The problem here is to hold a mixed surface. The target is the SH3b domain-containing protein from Kurthia (possibly one domain of it), and the patch in question sets oily side chains such as Val102, Phe104 and Met149 beside charged ones such as Asp100 and Lys113, with exposed strand backbone running alongside. A binder has to bury grease, answer charge and pair with backbone, all within one small footprint.

Target sequence: MKKKLIIGTALTVIVALIAAKRKKQVNQIFYLAKDAPYYDAVKGARQGTLPAVVDGVHQQVVVAQFINEKWVCLTDGRYMKLSYLQVNIDGVSELMAKEDVVIFEEPYQTSKKIGTLSFGSRVEVVEDGGEWTKIHWHNTWRCIEGYVMTAYMKY

The binder is a nanobody, a single antibody domain that reaches its target mainly through three loops, CDR1, CDR2 and CDR3. Residues are numbered sequentially along each chain as shown.

Starting binder: QVQLQESGGGSVQAGGSLRLSCVASGSVSRIILTDWYRQAPGKQRELVAGIFKPGDTFYGDFVKGRFTISRDNAKNTVYLQMDSLKPEDTAVYYCAALVPGRGGSFPEYWGHGTQVTVSS

In silico complex, binder last:
């Protein structure tokens, strides 16, 4: 007695194992190169468009997985074409954390803590303010805009 | 994980001094900021002072000049020296340690608190 389900399950497991090697969580950050449509699945229904720039700040997304040469899945479950992503944007300044750094909501140490940067993390500079630098940081789980002590950063 | 234990609280007359201690154990090398907070009955918890891993310190506005935060790395202990105490400083004092977490999160570990009472 052979069920199509048994054969289909075995093939699905083989496909899943191949996809699992491709499904490793990459959690890689990209800038939007241009306003980017997003979808509910590969070649699925268009759900909306993310702007590449909001209030002068270049927007980023976090890619969870490269599906194929044309499609990615974002960490929030949305699907997007890879052609709308890029690694860098001309004219964007970056700093690197030379310490483990606390990110604050306002430019003073008693303000609300909103995140952390590990040593070696790179961030976009939004406003260079002397003692405090306003930064834009994306990681696997968060998009954070806030202030870091400039003394803990380097170019 | 990090465990914190406060000590050094007690009763003192106005104008007196106390030194609070916060001893850390566990993954203490991961701590990047240690804070002292206080909470008086019926009030919100408020930040008193903090010390970053590199050694930078800061204080809440109400404290300036009266309290001093310091650290002894050999003992994994952060101190709060409280001088010129006022009845308004009466509260439970807590230490908290901030550790960097996944995705830029910042789990905080708290001690159980130590009571400070300042009499007129």
């Amino acid at each position: 007695m052979k069920k199509k389900l048994i054969i289909g399950t075995a093939l699905t497991v083989i496909v899943a194992l191949i996809a699992a090697k491709r499904k490793k969580q990459v959690n890689q950050i990209f800038y939007l190169a241009k306003d980017a449509p997003y979808y509910d699945a590969v070649k699925g229904a268009r759900q909306g468009t993310l702007p590449a720039v909001v209030d002068g700040v270049h927007q980023q997304v976090v890619v969870a997985q490269f599906i194929n040469e044309k499609w990615v899945c974002l960490t929030d479950g949305r699907y997007m074409k890879l052609s709308y992503l890029q690694v860098n944007i001309d004219g964007v300044s970056e700093l690197m954390a030379k310490e483990d750094v606390v990110i604050f909501e306002e430019p003073y140490q008693t303000s609300k803590k909103i995140g952390t940067l590990s040593f070696g993390s790179r961030v976009e500079v939004v406003e260079d303010g002397g003692e405090w630098t306003k930064i834009h940081w994306h990681n696997t789980w968060r998009c954070i805009e806030g202030y870091v002590m400039t003394a803990y950063m380097k170019y | 994980q990090v465990q914190l234990q406060e000590s050094g609280g007690g009763s003192v007359q106005a104008g007196g001094s106390l030194r609070l201690s916060c001893v850390a154990s566990g993954s203490v090398s991961r701590i990047i900021l240690t804070d002292w907070y206080r909470q008086a009955p019926g009030k919100q918890r408020e930040l008193v002072a903090g010390i970053f891993k590199p050694g930078d310190t800061f204080y809440g506005d109400f404290v300036k000049g009266r309290f001093t935060i310091s650290r002894d790395n050999a003992k994994n202990t952060v101190y709060l020296q409280m001088d010129s105490l006022k009845p308004e400083d009466t509260a439970v004092y807590y230490c908290a340690a901030l550790v960097p977490g996944r995705g830029g999160s910042f789990p905080e570990y708290w001690g159980h608190g130590t009571q400070v009472t300042v009499s007129s």

In the starting pose, CDR1 places Ile32 on the target's Asp100 and Val102, and Asp35 in a salt bridge with its Lys113. CDR2 lays Phe52 over Val102, Phe104, Gln109 and Met149. CDR3 runs along the strand at Thr116, with Phe106 packed on Lys113, Ile114 and Gly115. Every structure and every outcome below is computed by a model, not measured, so whether any of these designs really binds is unknown. Each round changes the best design so far, which we call the reference.

We begin in CDR3 with G103R, which swaps the smallest residue for a long, positively charged one. Provided G103R is present, the binder's hold on the target is predicted to loosen. In the reference, the backbone of Gly103 hydrogen-bonds to the target's Asn139. The model finds no placement of the variant it trusts, so the new contacts cannot be read. A likely reason is bulk, since a large side chain has to fit where there was none. The reference stays.

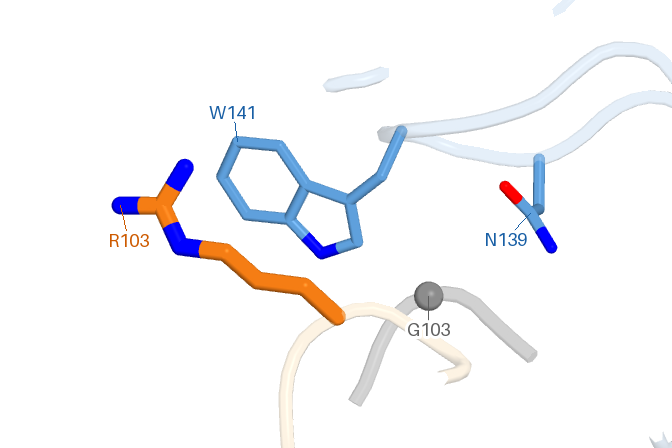
Close-up of G103R, the variant laid onto the earlier design's pose, with the old side chain in gray, the new one in orange and the target's Asn139 and Trp141 in blue. These views use one predicted model apiece and draw its polar contacts as dashes; the text goes by what most predictions agree on, which may be fewer bonds.

The next mutation is Y59G, at the edge of CDR2. The model suggests that Y59G leaves affinity for the target lower than before. Tyr59 only grazes the target's Thr110, and the variant has no reliable pose, so the contacts explain little. Perhaps glycine, with no side chain, leaves this stretch of loop too flexible. The reference is unchanged.

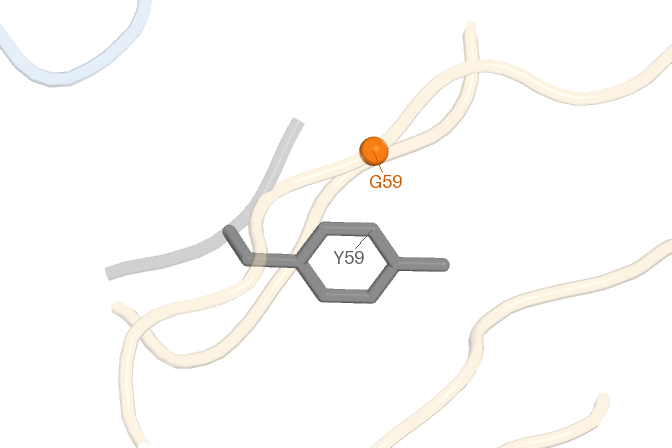
Close-up of Y59G, the variant laid onto the earlier design's pose, with no target residue near enough to be drawn.

One position back, F58I replaces an aromatic ring with a branched aliphatic chain. Against the target, the F58I variant is predicted to perform worse than the reference. Phe58 rests on the target's Gln109 in the reference. What Ile58 does there is unknown, because its pose is not dependable, and the contacts alone do not account for the drop. Phe58 is kept.

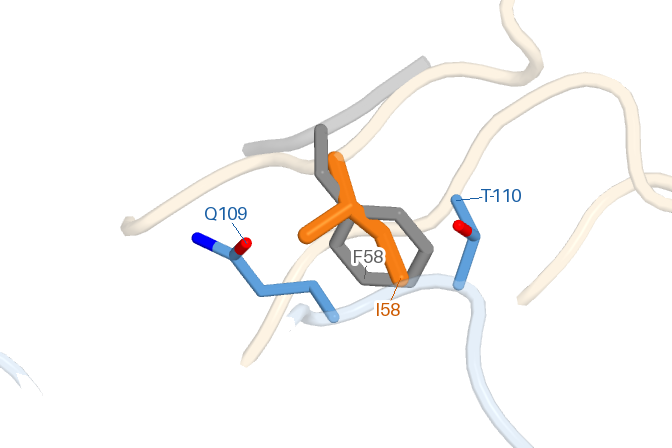
Close-up of F58I, the variant laid onto the earlier design's pose, with the target's Gln109 and Thr110.

Now to the far end of CDR3 and E108N, which trades a negative side chain for a neutral one. Here E108N is predicted to lower binding. Glu108 makes only light contact with the target's Lys113, and the variant gives no trustworthy pose. Charge offers a plausible reason: an acid near a lysine is favorable even without close packing, and asparagine gives that up. Glu108 remains.

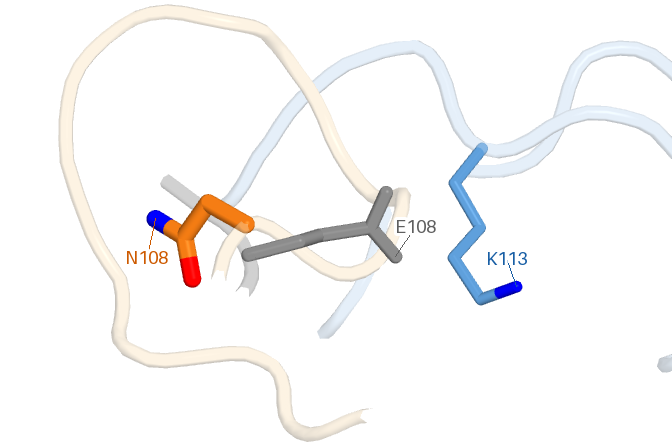
Close-up of E108N, the variant laid onto the earlier design's pose, with the target's Lys113.

We return to position 58 with F58L, another aliphatic side chain in place of the ring. In the presence of F58L, predicted binding to the target appears diminished. The starting contact is the same one, Phe58 against the target's Gln109, and again the model cannot place the variant with confidence. The contacts leave this result unexplained too, and the reference stands.

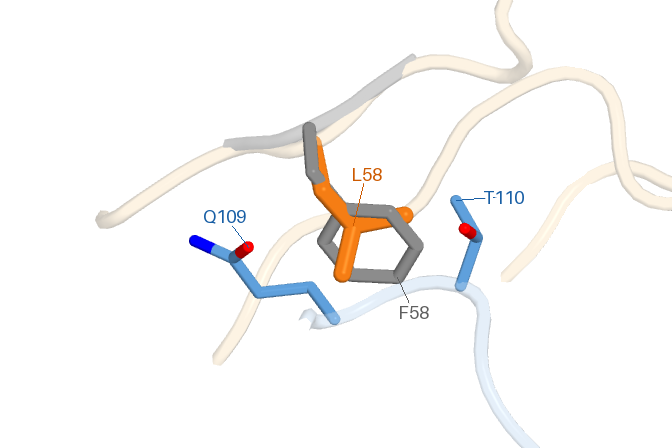
Close-up of F58L, the variant laid onto the earlier design's pose, with the target's Gln109 and Thr110.

G101S, in CDR3, adds just one small polar group. With G101S in place, the binder is predicted to underperform the reference. Gly101 merely brushes the target's Thr116, and the variant's pose is too uncertain to interpret. Glycine can adopt backbone shapes that other residues resist, so the loop itself may be what suffers. Gly101 stays.

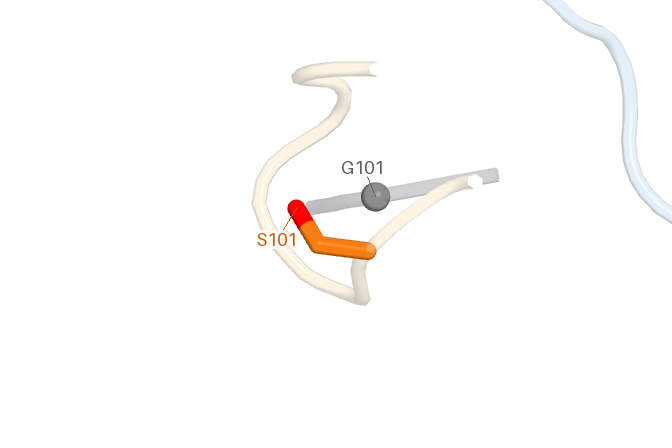
Close-up of G101S, with no target residue near enough to be drawn.

S105D puts a negative charge in the middle of CDR3. Provided S105D is present, the binder's hold on the target is predicted to tighten by a large margin. Ser105 offers the target's Thr116 a backbone hydrogen bond. Asp105 keeps that bond and adds a salt bridge with the target's Arg142, while the binder's Pro100 comes to pack on Asp100 of the target. The opposite charges probably account for much of the gain. This design becomes the new reference, and S105D is carried forward.

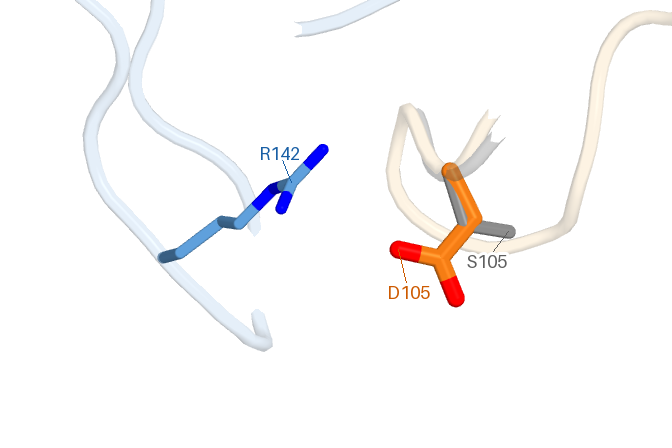
Close-up of S105D, with the target's Arg142.

The following round makes two neighboring mutations, G104T and D105Y. The model suggests that the pair leaves affinity for the target far lower than before. In the reference, the backbone of Gly104 hydrogen-bonds to the target's Thr116 and Arg142, and Asp105 holds its salt bridge with Arg142. Neither replacement has a pose worth reading. Tyrosine cannot supply the lost negative charge, which may be part of the cause, but the two mutations cannot be separated. Both are dropped.

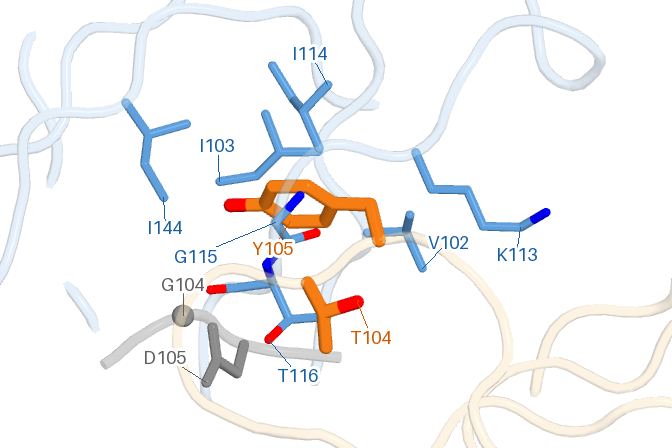
Close-up of G104T and D105Y, the variant laid onto the earlier design's pose, with target residues including Thr116, Lys113 and Ile114.

Another pair follows: D35E in CDR1, which lengthens an acid by one carbon, and P107T in CDR3. Against the target, this variant is predicted to perform better than the reference. Glu35 keeps the salt bridge with the target's Lys113, and residue 107 has no steady contact before or after. Elsewhere, Phe106 gains packing on Thr116, while Pro100 loses Asp100 and the backbone of Gly103 loses a hydrogen bond to Arg142. The longer acid may suit the lysine better, but no round tests either mutation alone. Both are carried forward in the new reference.

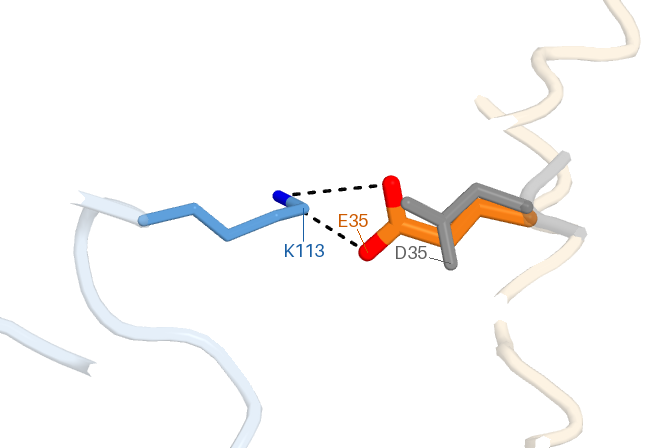
Close-up of D35E, with the target's Lys113.

Two CDR2 mutations come next, F52L and F58G. Here the pair is predicted to keep binding about steady. Phe52 packs on the target's Phe104, Gln109, Met149 and Tyr152; Leu52 keeps only Gln109 and Tyr152. Gly58 falls back to a glancing touch on Gln109 and Thr110. Against those losses, the backbones of Gly50 and Gly103 gain hydrogen bonds, to Gln109 and Arg142 respectively, as does the backbone of Asp56 to Gln109. These may offset the lost packing. With no gain, the reference is retained.

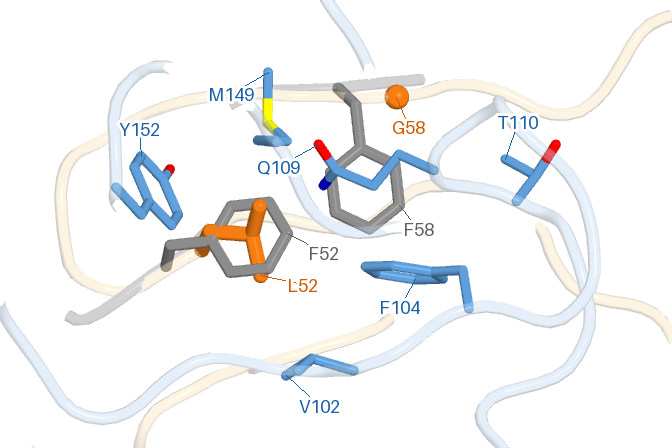
Close-up of F52L and F58G, with target residues including Phe104, Gln109, Met149 and Tyr152.

Back in CDR3, G101L and D105S arrive together. In the presence of both, predicted binding to the target appears greatly diminished. Gly101 only skims the target's Thr116. Asp105 now shows just its backbone hydrogen bond to Thr116, the salt bridge with Arg142 being absent from the current reference's pose. The variant cannot be placed reliably. Losing the acid's charge near Arg142 may still matter, though the pair hides each mutation's share. Neither is kept.

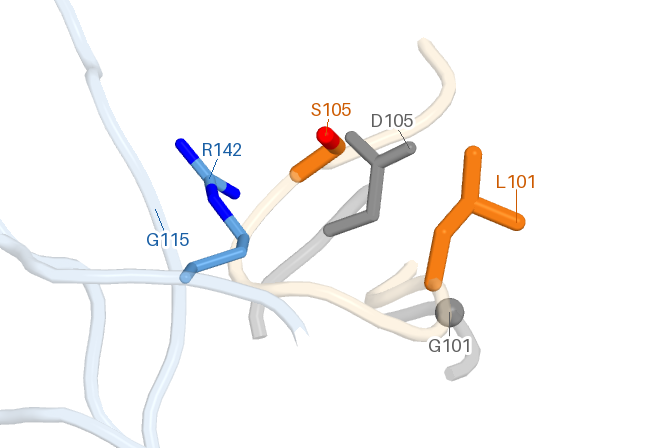
Close-up of G101L and D105S, the variant laid onto the earlier design's pose, with the target's Gly115 and Arg142.

G103Y and F106L are tried next, one adding an aromatic ring and the other removing one. With both in place, the binder is predicted to underperform the reference. Tyr103 keeps the backbone bond to the target's Asn139, packs on Val62, Thr75 and Trp141, and hydrogen-bonds to Thr75. Leu106 still covers Lys113, Ile114 and Gly115 but loses Thr116, and the binder's Tyr37 loses its hydrogen bond to Lys113. The new contacts evidently do not compensate in the model, perhaps because leucine lacks the ring that sat against Lys113. The reference holds its place.

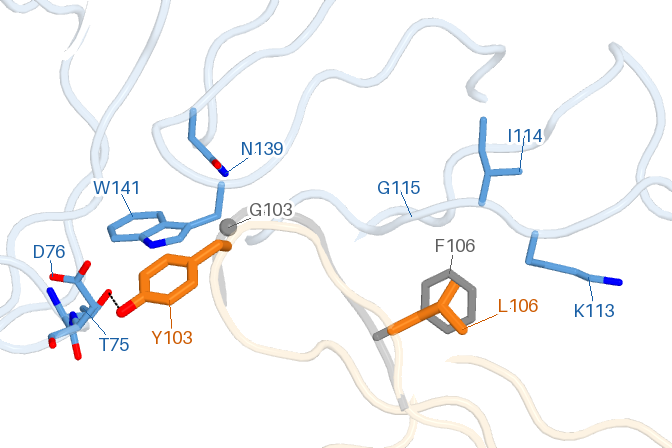
Close-up of G103Y and F106L, the old binder laid onto the new pose, with target residues including Thr75, Lys113, Asn139 and Trp141.

I32N exchanges an oily CDR1 side chain for a polar one. Provided I32N is present, the binder's hold on the target is predicted to loosen greatly. Ile32 packs on the target's Asp100 and Val102; Asn32 only grazes these, along with Val101 and Thr116. The binder's Phe52 also loses its packing on Tyr152. A polar amide is likely a poor partner for the valine. Ile32 stays.

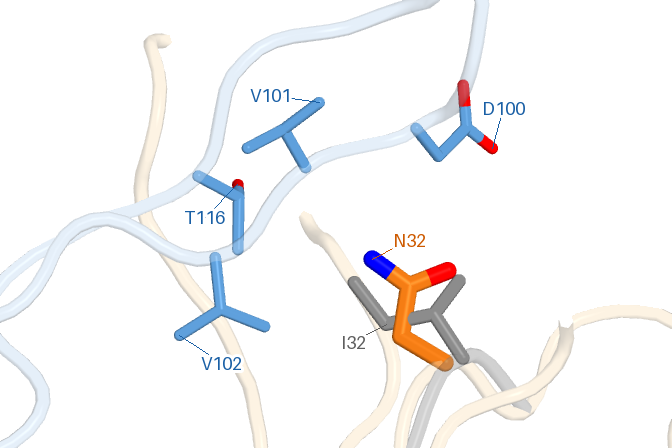
Close-up of I32N, with the target's Asp100, Val101, Val102 and Thr116.

F106N makes a similar exchange in CDR3. The model suggests that F106N leaves affinity for the target far lower than before. Phe106 packs on the target's Lys113, Ile114, Gly115 and Thr116. Asn106 gives that up for one side-chain hydrogen bond to the backbone of Lys113, though the binder's Ile32 does gain packing on Thr116. One polar contact probably cannot repay the buried ring. Phe106 is retained.

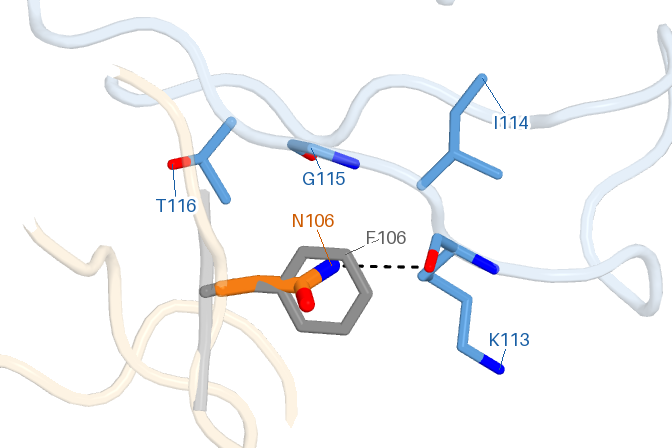
Close-up of F106N, the old binder laid onto the new pose, with the target's Lys113, Ile114, Gly115 and Thr116.

F58Y adds a hydroxyl to the CDR2 ring, and D105K, made with it, reverses the charge in CDR3. Against the target, this variant is predicted to perform far worse than the reference. Tyr58 keeps Gln109 but loses Thr110. Lys105 keeps the backbone bond to Thr116 yet packs on Arg142, like charge against like, and the backbone of Gly104 loses its bond to that arginine. Repulsion is the likeliest culprit, though F58Y may contribute. Neither mutation is adopted.

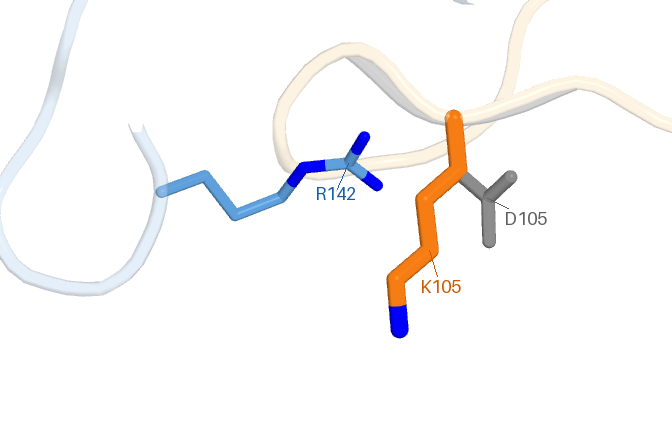
Close-up of D105K, with the target's Arg142.

The best design overall is therefore the one carrying S105D, D35E and P107T, predicted to bind far better than the start, with moderate confidence in its modelled interface.

Final binder: QVQLQESGGGSVQAGGSLRLSCVASGSVSRIILTEWYRQAPGKQRELVAGIFKPGDTFYGDFVKGRFTISRDNAKNTVYLQMDSLKPEDTAVYYCAALVPGRGGDFTEYWGHGTQVTVSS

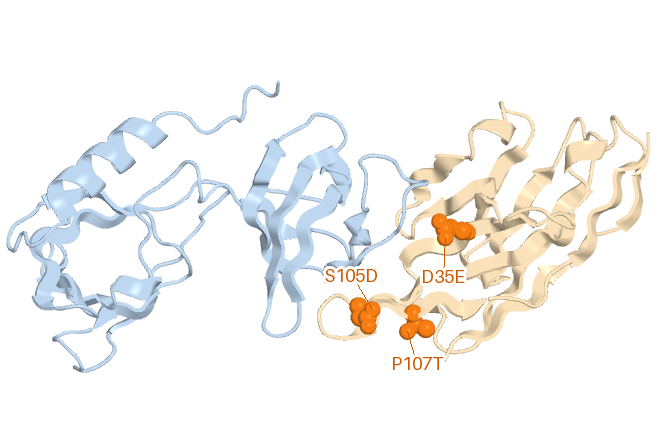
The whole final complex, target in pale blue and binder in pale orange, with the side chains that differ from the start as orange spheres.

What, then, does this target want from a binder? The predictions favor an acid at position 105, near Arg142. Serine to aspartate is the clearest gain, and serine, tyrosine and lysine all accompany large losses, although each of those came with a second mutation. They also favor acids facing Lys113: Glu108 is better than asparagine, and position 35 works with aspartate or glutamate, the longer one being present in the best design but never tested alone.

Grease matters at two places. Position 32 calls for an oily side chain against Val102, and position 106 for a large aromatic one over Lys113 to Thr116; asparagine costs heavily at either. Position 52 is less settled, since leucine holds level when paired with F58G. So is position 58, where isoleucine and leucine alone do worse, yet glycine is tolerated in that same pair.

Finally, the predictions favor leaving the CDR3 glycines at 101, 103 and 104 alone. Every substitution tried there accompanies a loss, though only G101S and G103R were tested singly. The things to avoid are positive charge near Arg142, polar replacements for buried oily side chains, and the assumption that more contacts must mean a better binder.